# Fitting a nanobody to the helices of TnpV

The binder covers a largely helical surface on TnpV protein from Christensenella, where nonpolar side chains lie among charged ones. It is a nanobody of 114 residues. All structures and binding effects described here are computed predictions rather than measurements.

Target sequence: MIELNYLEEADGTMKPLLEVKETILPLTKYGLMRKKFLKEQMSAVYLSLQVTDSLYEHCREVETRAQDMKERVKKDLRALSKPPETEDFMEMVAYQNGIDHQAEEMVLKEIVYSKEIPTITMKKE

Starting binder: QVQLVETGGGLVQPGGSLRLSCTASGFTGIIHFMTWYRQAPGKQRELVAVIYINAGYTNYTDSVRGRFTISRDNTKNMVYLQMNSLKPEDTAVYYCNVQDDESWGQGTQVTVSS

Co-folded model of the target and the binder:
């Protein structure tokens, strides 16, 4: 994110101070769940990521991969189980909610709560 | 580059069984799922089955549910498709894939005919 600020000079004129800062975005749902999972169920890995200053990067990578996987899983589920041929709005809503729920469960088990740690995620250059 | 090798296809009578095998190599990163697709002449390739590695979840297209079983061996880069109660409409070239990578193998022909 680029942040524009202004500096007032002694003569009263305003001079733009262009400063490029990388804003570290807060973790969202899956990233926070991954962090909690590591802290509670894989504490040695959690500590290792902390002391190597890699915890945020790991949880961000997991969060991104989980969200991408969820959209992929939803697409696969719809391809494997076609929506009902209906004009009933509530039946269609139930179908879509079922797809979303199944996709989330799979992503949690497959990625967010995985005990495998990618070597690439834990390496620092 | 991902390399995929499908084997186990052949000619079989209706009601028969076949077991397809797929070996994947060259994939970098974590493998989360592996798939089987099929393509009948003149039709688009369609998803048949999926297995999610860590979750152990499997799913199938409706036309094969209860007849086909996707599975994986302990070597993690090998996937199978057990095909029972085969029907003429199952005739197609079958392809496996890992994580829907852009690379595809040659596929294996399954023909169900009396």
């Amino acid at each position: 994110m680029i942040e524009l600020n202004y500096l007032e000079e002694a003569d009263g004129t305003m001079k733009p101070l262009l400063e490029v800062k990388e804003t570290i975005l807060p973790l969202t749902k899956y990233g926070l769940m991954r962090k909690k999972f590591l802290k509670e169920q894989m504490s040695a890995v959690y500590l290792s990521l902390q002391v190597t200053d890699s915890l945020y990067e790991h949880c961000r990578e997991v969060e991104t991969r989980a969200q991408d996987m969820k959209e992929r899983v939803k697409k696969d589920l719809r391809a494997l189980s076609k929506p009902p041929e209906t004009e009933d709005f509530m039946e269609m809503v139930a179908y879509q909610n079922g797809i979303d729920h199944q996709a989330e469960e799979m992503v949690l088990k497959e990625i967010v709560y995985s005990k495998e740690i990618p070597t690439i995620t834990m390496k620092k250059e | 580059q991902v390399q995929l090798v499908e084997t186990g296809g052949g000619l079989v009578q209706p009601g028969g069984s076949l077991r397809l095998s797929c070996t994947a190599s060259g994939f970098t990163g974590i493998i989360h799922f592996m798939t089987w697709y099929r393509q009948a002449p003149g039709k688009q390739r369609e998803l048949v089955a999926v297995i999610y590695i860590n979750a152990g979840y499997t799913n199938y297209t409706d036309s094969v549910r209860g007849r086909f079983t996707i599975s994986r061996d302990n070597t993690k880069n090998m996937v199978y498709l057990q095909m029972n109660s085969l029907k003429p409409e199952d005739t197609a070239v079958y392809y496996c894939n890992v994580q829907d990578d852009e690379s595809w193998g040659q596929g294996t022909q399954v023909t169900v005919s009396s």

Numbering runs sequentially along each chain, without an antibody scheme. Target residues are always identified as such; all others are the binder's.

Three binder loops reach this surface. CDR1 lies against target Arg65, Met69 and Arg72, CDR2 covers target Val73, Met106 and Glu110, and CDR3 approaches target Arg72. Each step mutates the baseline, meaning the best design so far, and only predicted improvements are carried forward.

## CDR1 and CDR2 across the helices

Problem 1: Should p.Tyr57Met go into the affinity-maturation round?

Solution: It is optional; predicted binding seems unaffected, so Tyr57 stays. Methionine rests against target Met106 just as tyrosine does, suggesting that this CDR2 contact does not require an aromatic ring.

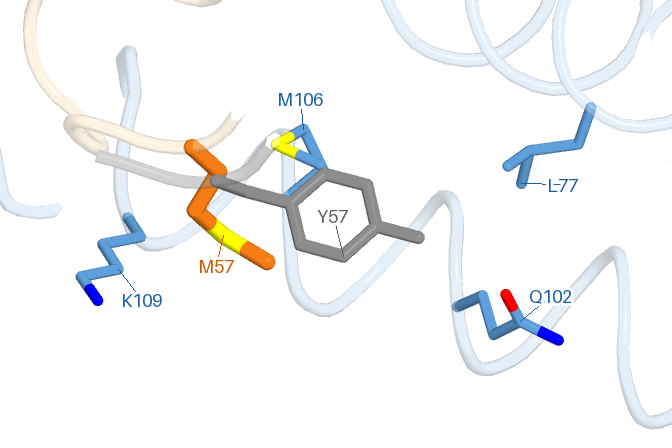
Close-up of p.Tyr57Met near target Met106 and Lys109, with the old side chain gray, the new one orange and target residues blue. In every panel, a dashed line is a polar contact in that particular model; the discussion ignores those that don't recur across predictions.

Problem 2: Is p.His32Thr + p.Tyr52Arg an improvement or a regression over the baseline?

Solution: A large predicted regression. In the baseline, His32 of CDR1 hydrogen-bonds to target Arg65 and Glu110, while Tyr52 of CDR2 covers target Val73 and Met106. The variant cannot be placed reliably. Threonine may be too short, or arginine's charge may suit the nonpolar patch poorly.

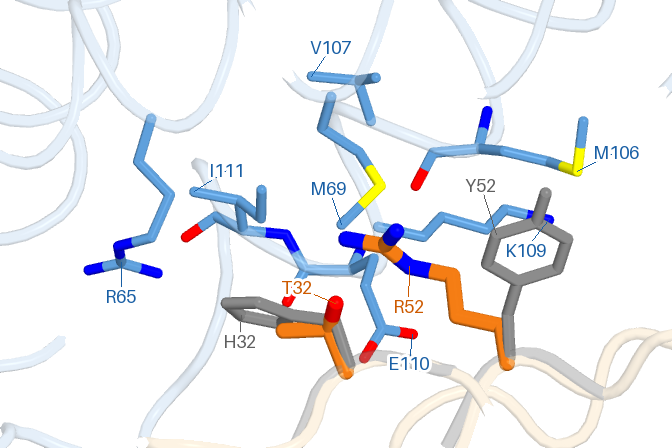
Overlay of p.His32Thr + p.Tyr52Arg on the baseline's pose, near target Arg65, Met69, Met106 and Glu110.

Problem 3: Will p.Ile31Asn let the binder engage the target more strongly?

Solution: Yes, more strongly in the model, and Asn31 joins the baseline. Either residue at this CDR1 position only grazes target Glu110. Elsewhere, Ile30 gains contact with target Arg65 and Tyr52 with target Met69. Tyr37 loses its hydrogen bond to target Arg72, and Asp100 no longer sits near the like charge of target Asp76. The benefit therefore appears indirect.

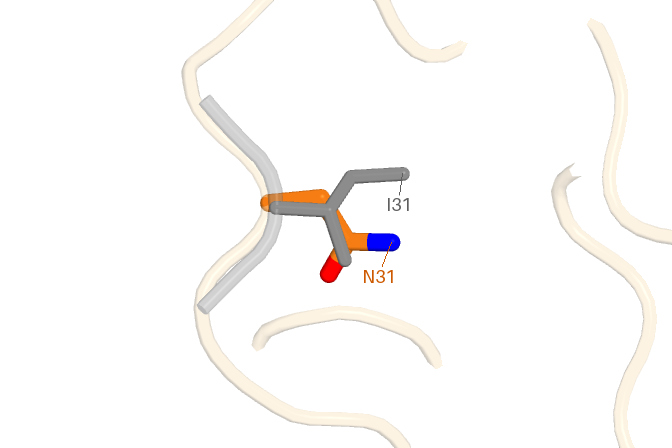
Close-up of p.Ile31Asn, with no target residue near enough to draw.

Problem 4: Suppose we introduce p.Tyr52Phe + p.Asn54Ile. What happens to binding?

Solution: Predicted binding decreases sharply, leaving no dependable model of the complex. In this baseline, Tyr52 hydrogen-bonds to target Asp76, and Asn54 of CDR2 to target Ser114 and the backbone of target Glu110. Neither new side chain can form hydrogen bonds, so either could be responsible.

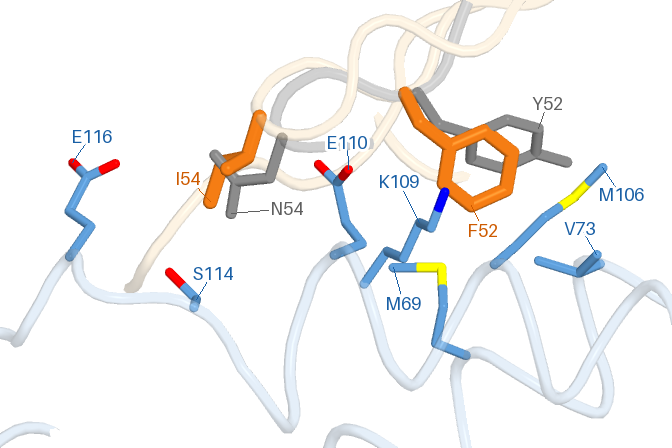
View of p.Tyr52Phe + p.Asn54Ile with target Val73, Met106, Glu110 and Ser114.

Problem 5: What consequence does p.His32Val + p.Tyr52Phe have for binding?

Solution: It is predicted to become weaker. Val32 still touches target Met69, Glu110 and Ile111 but lacks histidine's hydrogen bonds. Phe52 stays on target Val73 and Met106 but loses target Met69 and the bond to target Asp76. The remaining packing apparently cannot replace these interactions.

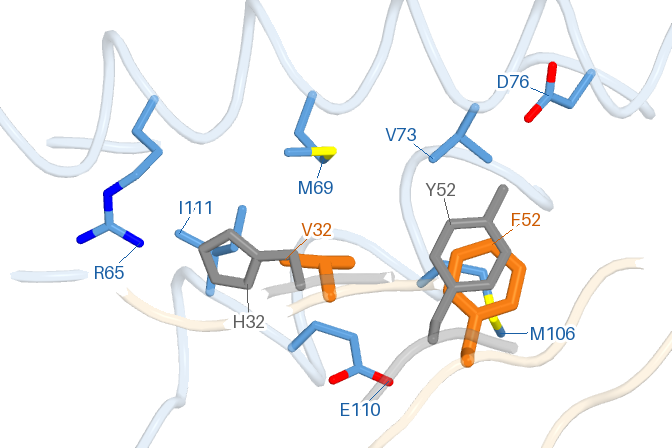
View of p.His32Val + p.Tyr52Phe with target Arg65, Met69, Asp76 and Glu110.

## The flanks of the interface

Problem 6: Should p.Tyr57Phe + p.Asp100Glu go into the affinity-maturation round?

Solution: Yes; the pair seems to boost predicted binding, and both enter the baseline. Phe57, lacking tyrosine's hydroxyl, touches target Lys109 as well as target Met106. In CDR3, Asp100's salt bridge to target Arg72 disappears, and Glu100 finds no lasting partner. Tyr52 also loses its bond to target Asp76. Added packing may outweigh these losses, but neither mutation can be credited alone.

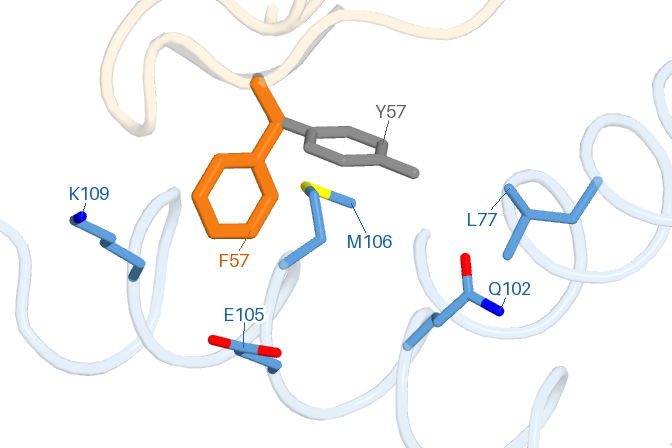
Close-up of p.Tyr57Phe beside target Met106 and Lys109.

Problem 7: Is p.Ala55Trp + p.Phe57Val an improvement or a regression?

Solution: A severe regression in predicted binding, with no trustworthy placement of the binder. The baseline's small Ala55, in CDR2, nestles against target Lys109 and Glu110. Tryptophan may not fit there, while valine may fall short of Phe57's partners, target Met106 and Lys109.

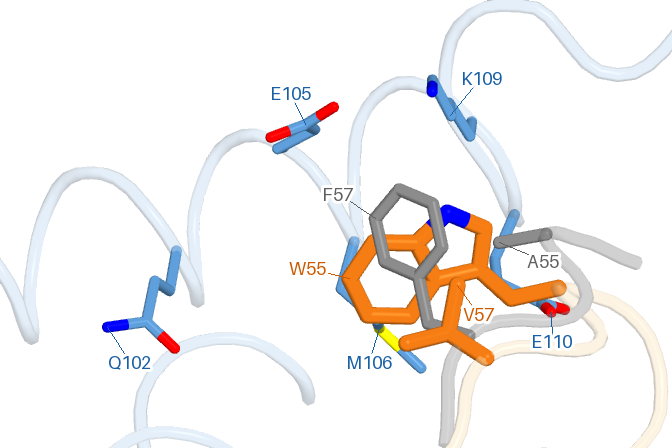
View of p.Ala55Trp + p.Phe57Val with target Met106, Lys109 and Glu110.

Problem 8: Will p.Ala55Ser + p.Phe57Leu let the binder engage the target more strongly?

Solution: Yes, according to the prediction, and both are carried forward. Ser55 keeps alanine's backbone hydrogen bond to target Glu110 and adds one from its side chain. Leu57 holds target Met106 but releases target Lys109, and the Gln99 backbone gains a bond to target Arg72. A small hydroxyl donor plausibly suits the nearby carboxylate, though the gain belongs to the pair.

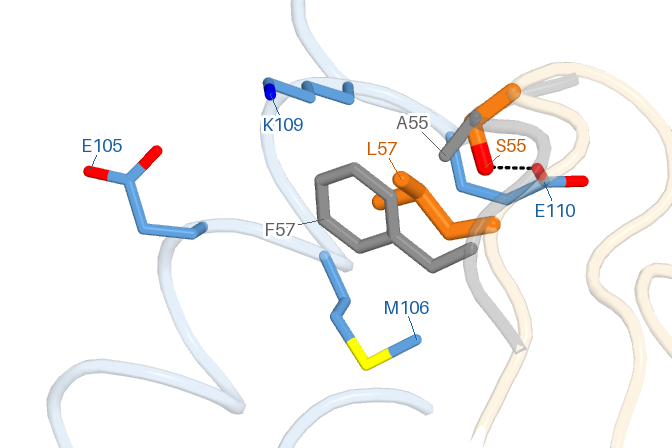
View of p.Ala55Ser + p.Phe57Leu with target Met106, Lys109 and Glu110.

Problem 9: If we introduce p.Phe33Tyr + p.Asn59Tyr, what happens to binding?

Solution: Computed binding decreases steeply. In the baseline, Phe33 of CDR1 lies against target Met69 and Arg72, and Asn59 of CDR2 against target Leu80. Both mutations add bulk and might crowd the interface, but the variant's position is too uncertain to tell.

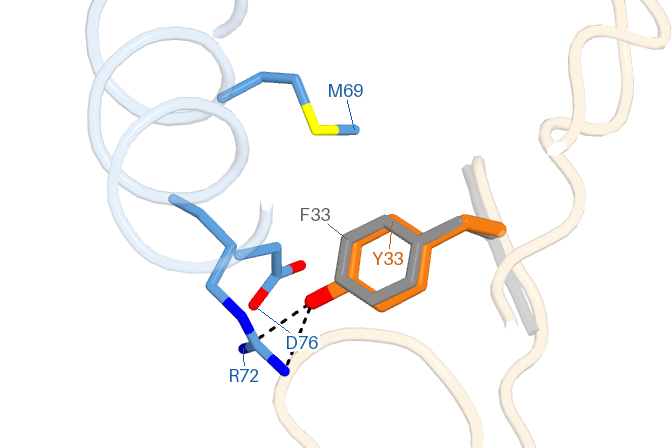
Close-up of p.Phe33Tyr beside target Met69, Arg72 and Asp76.

Problem 10: What consequence does p.Ile53Val + p.Asn59Tyr have for binding?

Solution: It becomes much weaker in the model. In CDR2, Ile53 only brushes target Glu110, whereas Val53 makes a backbone hydrogen bond to it. Position 59 trades target Leu80 for target Leu77, and Asp101 loses a salt bridge to target Arg72. The larger ring may shift the binder, although this step alone cannot separate the mutations.

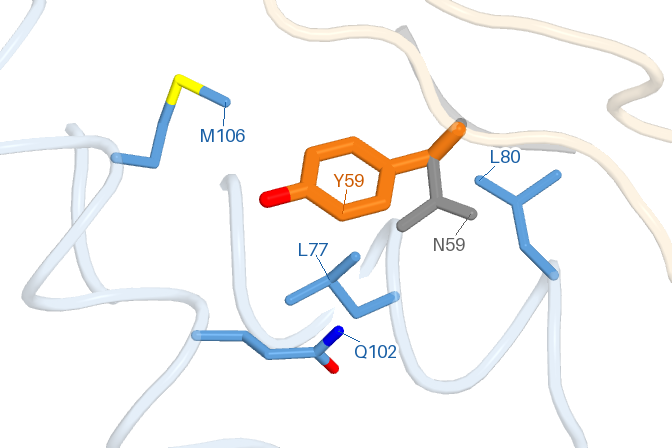
Close-up of p.Asn59Tyr beside target Leu77 and Leu80.

Problem 11: Should p.Glu100Asn go into the affinity-maturation round?

Solution: No; it seems to undermine predicted binding. Neither residue holds a stable contact with the target, yet neighbors Gln99 and Asp101 both lose their bonds to target Arg72. The negative charge at position 100 may help keep CDR3 near that arginine.

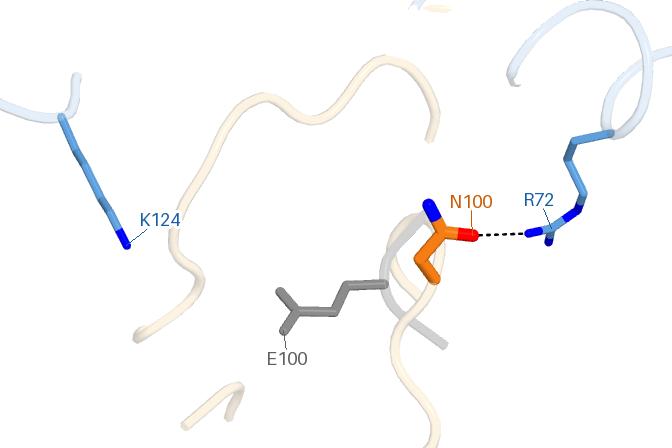
Close-up of p.Glu100Asn with target Arg72 and Lys124.

Problem 12: Is p.Ile53Val alone an improvement or a regression?

Solution: Neither; it is predicted to perform on par, and Ile53 stays. A glancing contact with target Glu110 again becomes a backbone hydrogen bond, without evident benefit. Since the shorter side chain is tolerated, Tyr59 becomes the likelier cause of the loss in step 10.

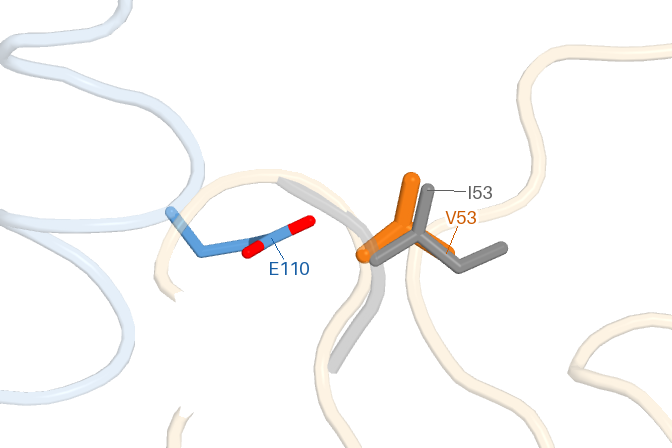
Close-up of p.Ile53Val beside target Glu110.

## Around target Glu110 and Arg72

Problem 13: Will p.Tyr52Phe + p.Asn54Ile let the current baseline engage the target more strongly?

Solution: No, far less strongly by prediction, and as in step 4 no reliable complex emerges. Here Tyr52 rests on target Val73 and Met106, and Asn54 hydrogen-bonds to target Glu110. Their earlier bonds to target Asp76 and Ser114 are already absent, so losing those cannot explain this result.

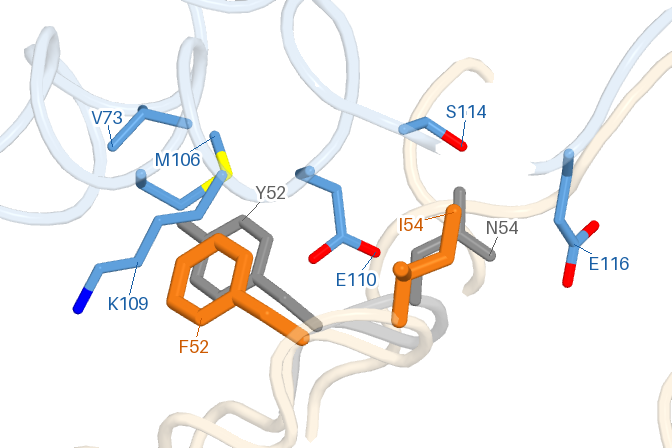
View of p.Tyr52Phe + p.Asn54Ile with target Val73, Met106 and Glu110.

Problem 14: Suppose we introduce p.Phe33Tyr + p.Tyr52Phe. What happens to binding?

Solution: Modeled binding decreases greatly. Tyr33 keeps target Met69 but exchanges packing against target Arg72 for a hydrogen bond to target Asp76. Phe52 retains tyrosine's partners and also touches target Glu110. The contacts do not explain so large a loss, and they show that a new hydrogen bond guarantees nothing.

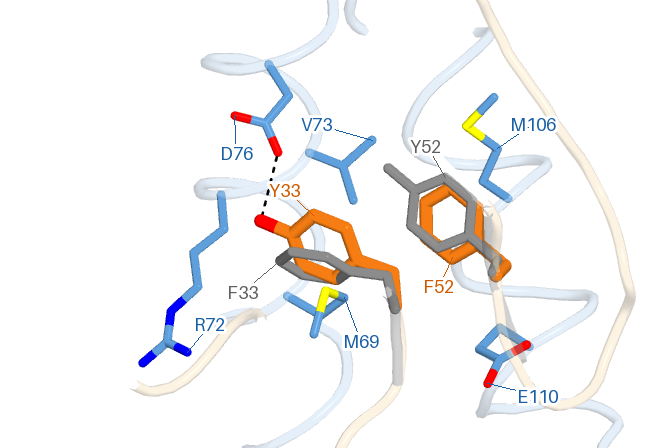
View of p.Phe33Tyr + p.Tyr52Phe with target Met69, Arg72, Asp76 and Met106.

Problem 15: What consequence does p.Gln99Asn + p.Glu100Asn have for binding?

Solution: It is expected to become far weaker, and the binder's placement is unresolved. In the baseline, Gln99 bonds to target Arg72 through its backbone, while Glu100 has no regular partner. Asn100 is already unfavorable in step 11, and shortening its neighbor may disturb CDR3 further.

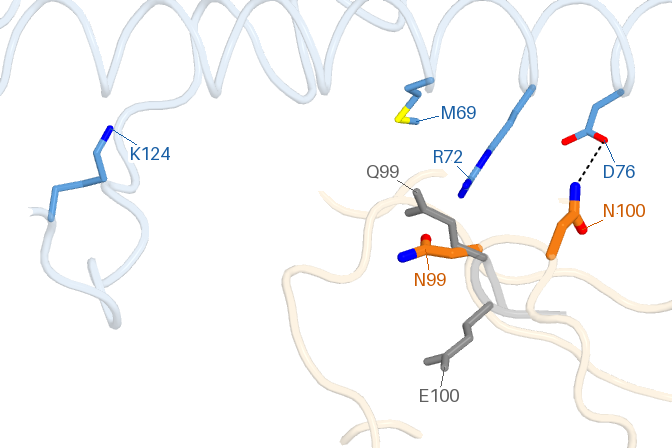
View of p.Gln99Asn + p.Glu100Asn with target Met69, Arg72 and Asp76.

Problem 16: Should p.Asn54Arg go into the affinity-maturation round?

Solution: No; it seems to undermine predicted binding badly. Arg54 preserves asparagine's bonds to target Glu110, adding a hydrogen bond to target Ser114 and a salt bridge to target Glu116. However, His32 loses its hold on target Glu110, and Ile30 leaves target Arg65. The long side chain appears to win its contacts at CDR1's expense.

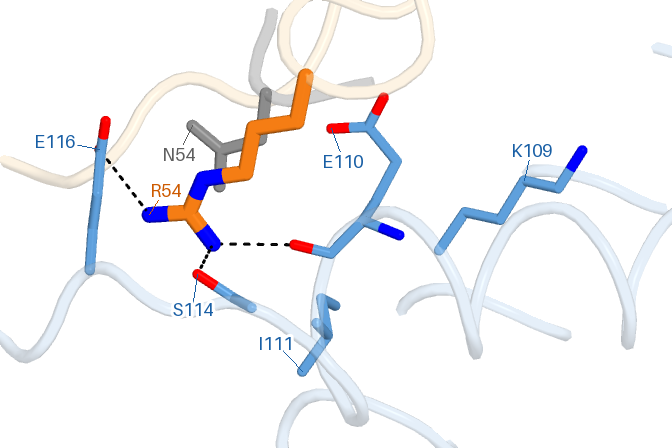
Close-up of p.Asn54Arg beside target Glu110, Ser114 and Glu116.

Problem 17: Is p.His32Val alone an improvement or a regression?

Solution: A major predicted regression, with no credible bound arrangement. His32 links target Arg65 and Glu110 while resting against target Met69 and Ile111. Its ring can both donate and accept hydrogen bonds, which probably suits a site between opposite charges. Valine's shorter side chain can do neither.

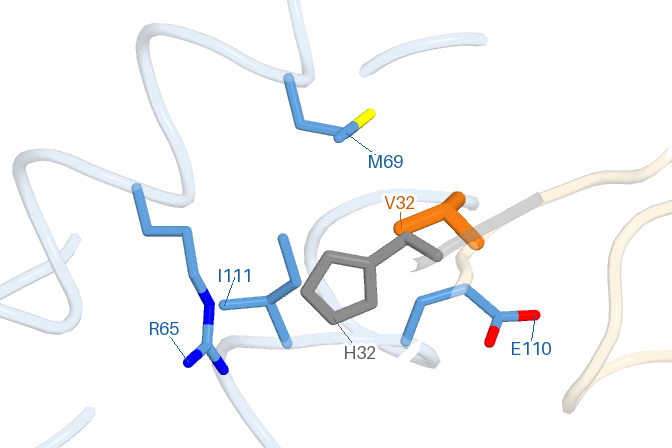
Close-up of p.His32Val among target Arg65, Met69, Glu110 and Ile111.

Problem 18: Will p.Ser55Phe + p.Gln99Glu let the binder engage the target more strongly?

Solution: No, much less strongly in the prediction, which leaves the new contacts uncertain. Phenylalanine removes the hydroxyl that bonds to target Glu110 and, like tryptophan in step 7, may be too bulky. Glu99 could also contribute, since it adds charge where Gln99 meets target Arg72 through its backbone.

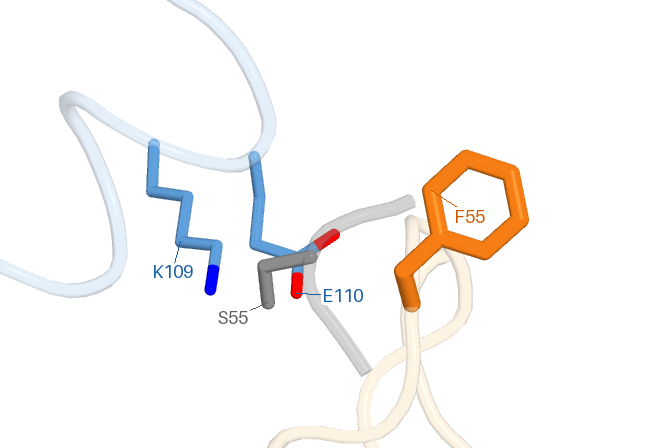
Close-up of p.Ser55Phe beside target Lys109 and Glu110.

Problem 19: If we introduce p.Tyr52Phe alone, what happens to binding?

Solution: Predicted binding decreases sharply. The ring still covers target Val73 and Met106 and now touches target Glu110, but Asp101 loses its salt bridge to target Arg72. Tyrosine's hydroxyl evidently matters, although it makes no hydrogen bond to the target in this baseline, so the local contacts leave the reason open.

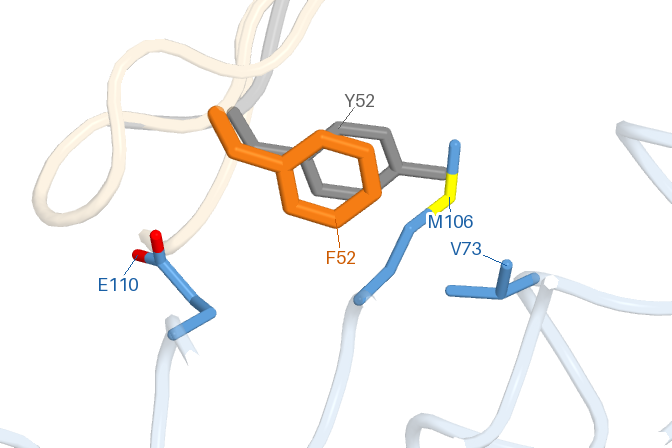
Close-up of p.Tyr52Phe beside target Val73, Met106 and Glu110.

## The whole interface

The best design comes from step 8 and carries p.Ile31Asn + p.Ala55Ser + p.Tyr57Leu + p.Asp100Glu. It is predicted to bind far better than the starting binder, and its interface is modeled with confidence.

Final binder: QVQLVETGGGLVQPGGSLRLSCTASGFTGINHFMTWYRQAPGKQRELVAVIYINSGLTNYTDSVRGRFTISRDNTKNMVYLQMNSLKPEDTAVYYCNVQEDESWGQGTQVTVSS

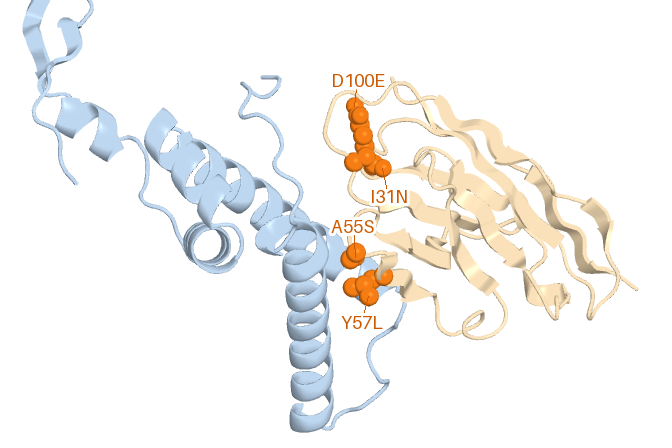
The whole final complex, with the target pale blue, the binder pale orange and side chains that differ from the start as orange spheres.

The predictions favor a binder that surrounds target Glu110 with hydrogen bonds from histidine at 32, asparagine at 54 and a small serine at 55. Beside this polar center, they favor phenylalanine at 33 against target Met69 and Arg72, and specifically tyrosine at 52 over target Val73 and Met106. Position 57 appears more permissive, with leucine among several side chains able to cover target Met106.

Toward the edges, the favored design holds target Arg72 through the Gln99 backbone and an Asp101 salt bridge, while Leu47, Asn59, Thr61 and Asp62 gather around target Leu80. Asparagine at 31 and an acidic residue at 100 seem to help despite making little or no direct contact.

The predictions argue against valine at 32, phenylalanine at 52, arginine at 54 and asparagine at 100. Large aromatic residues at 55 or 59, tyrosine at 33 and isoleucine at 54 also look risky, though that evidence comes only from paired mutations. Overall, they favor keeping the contacts with target Glu110 and Arg72 intact over reaching for new ones.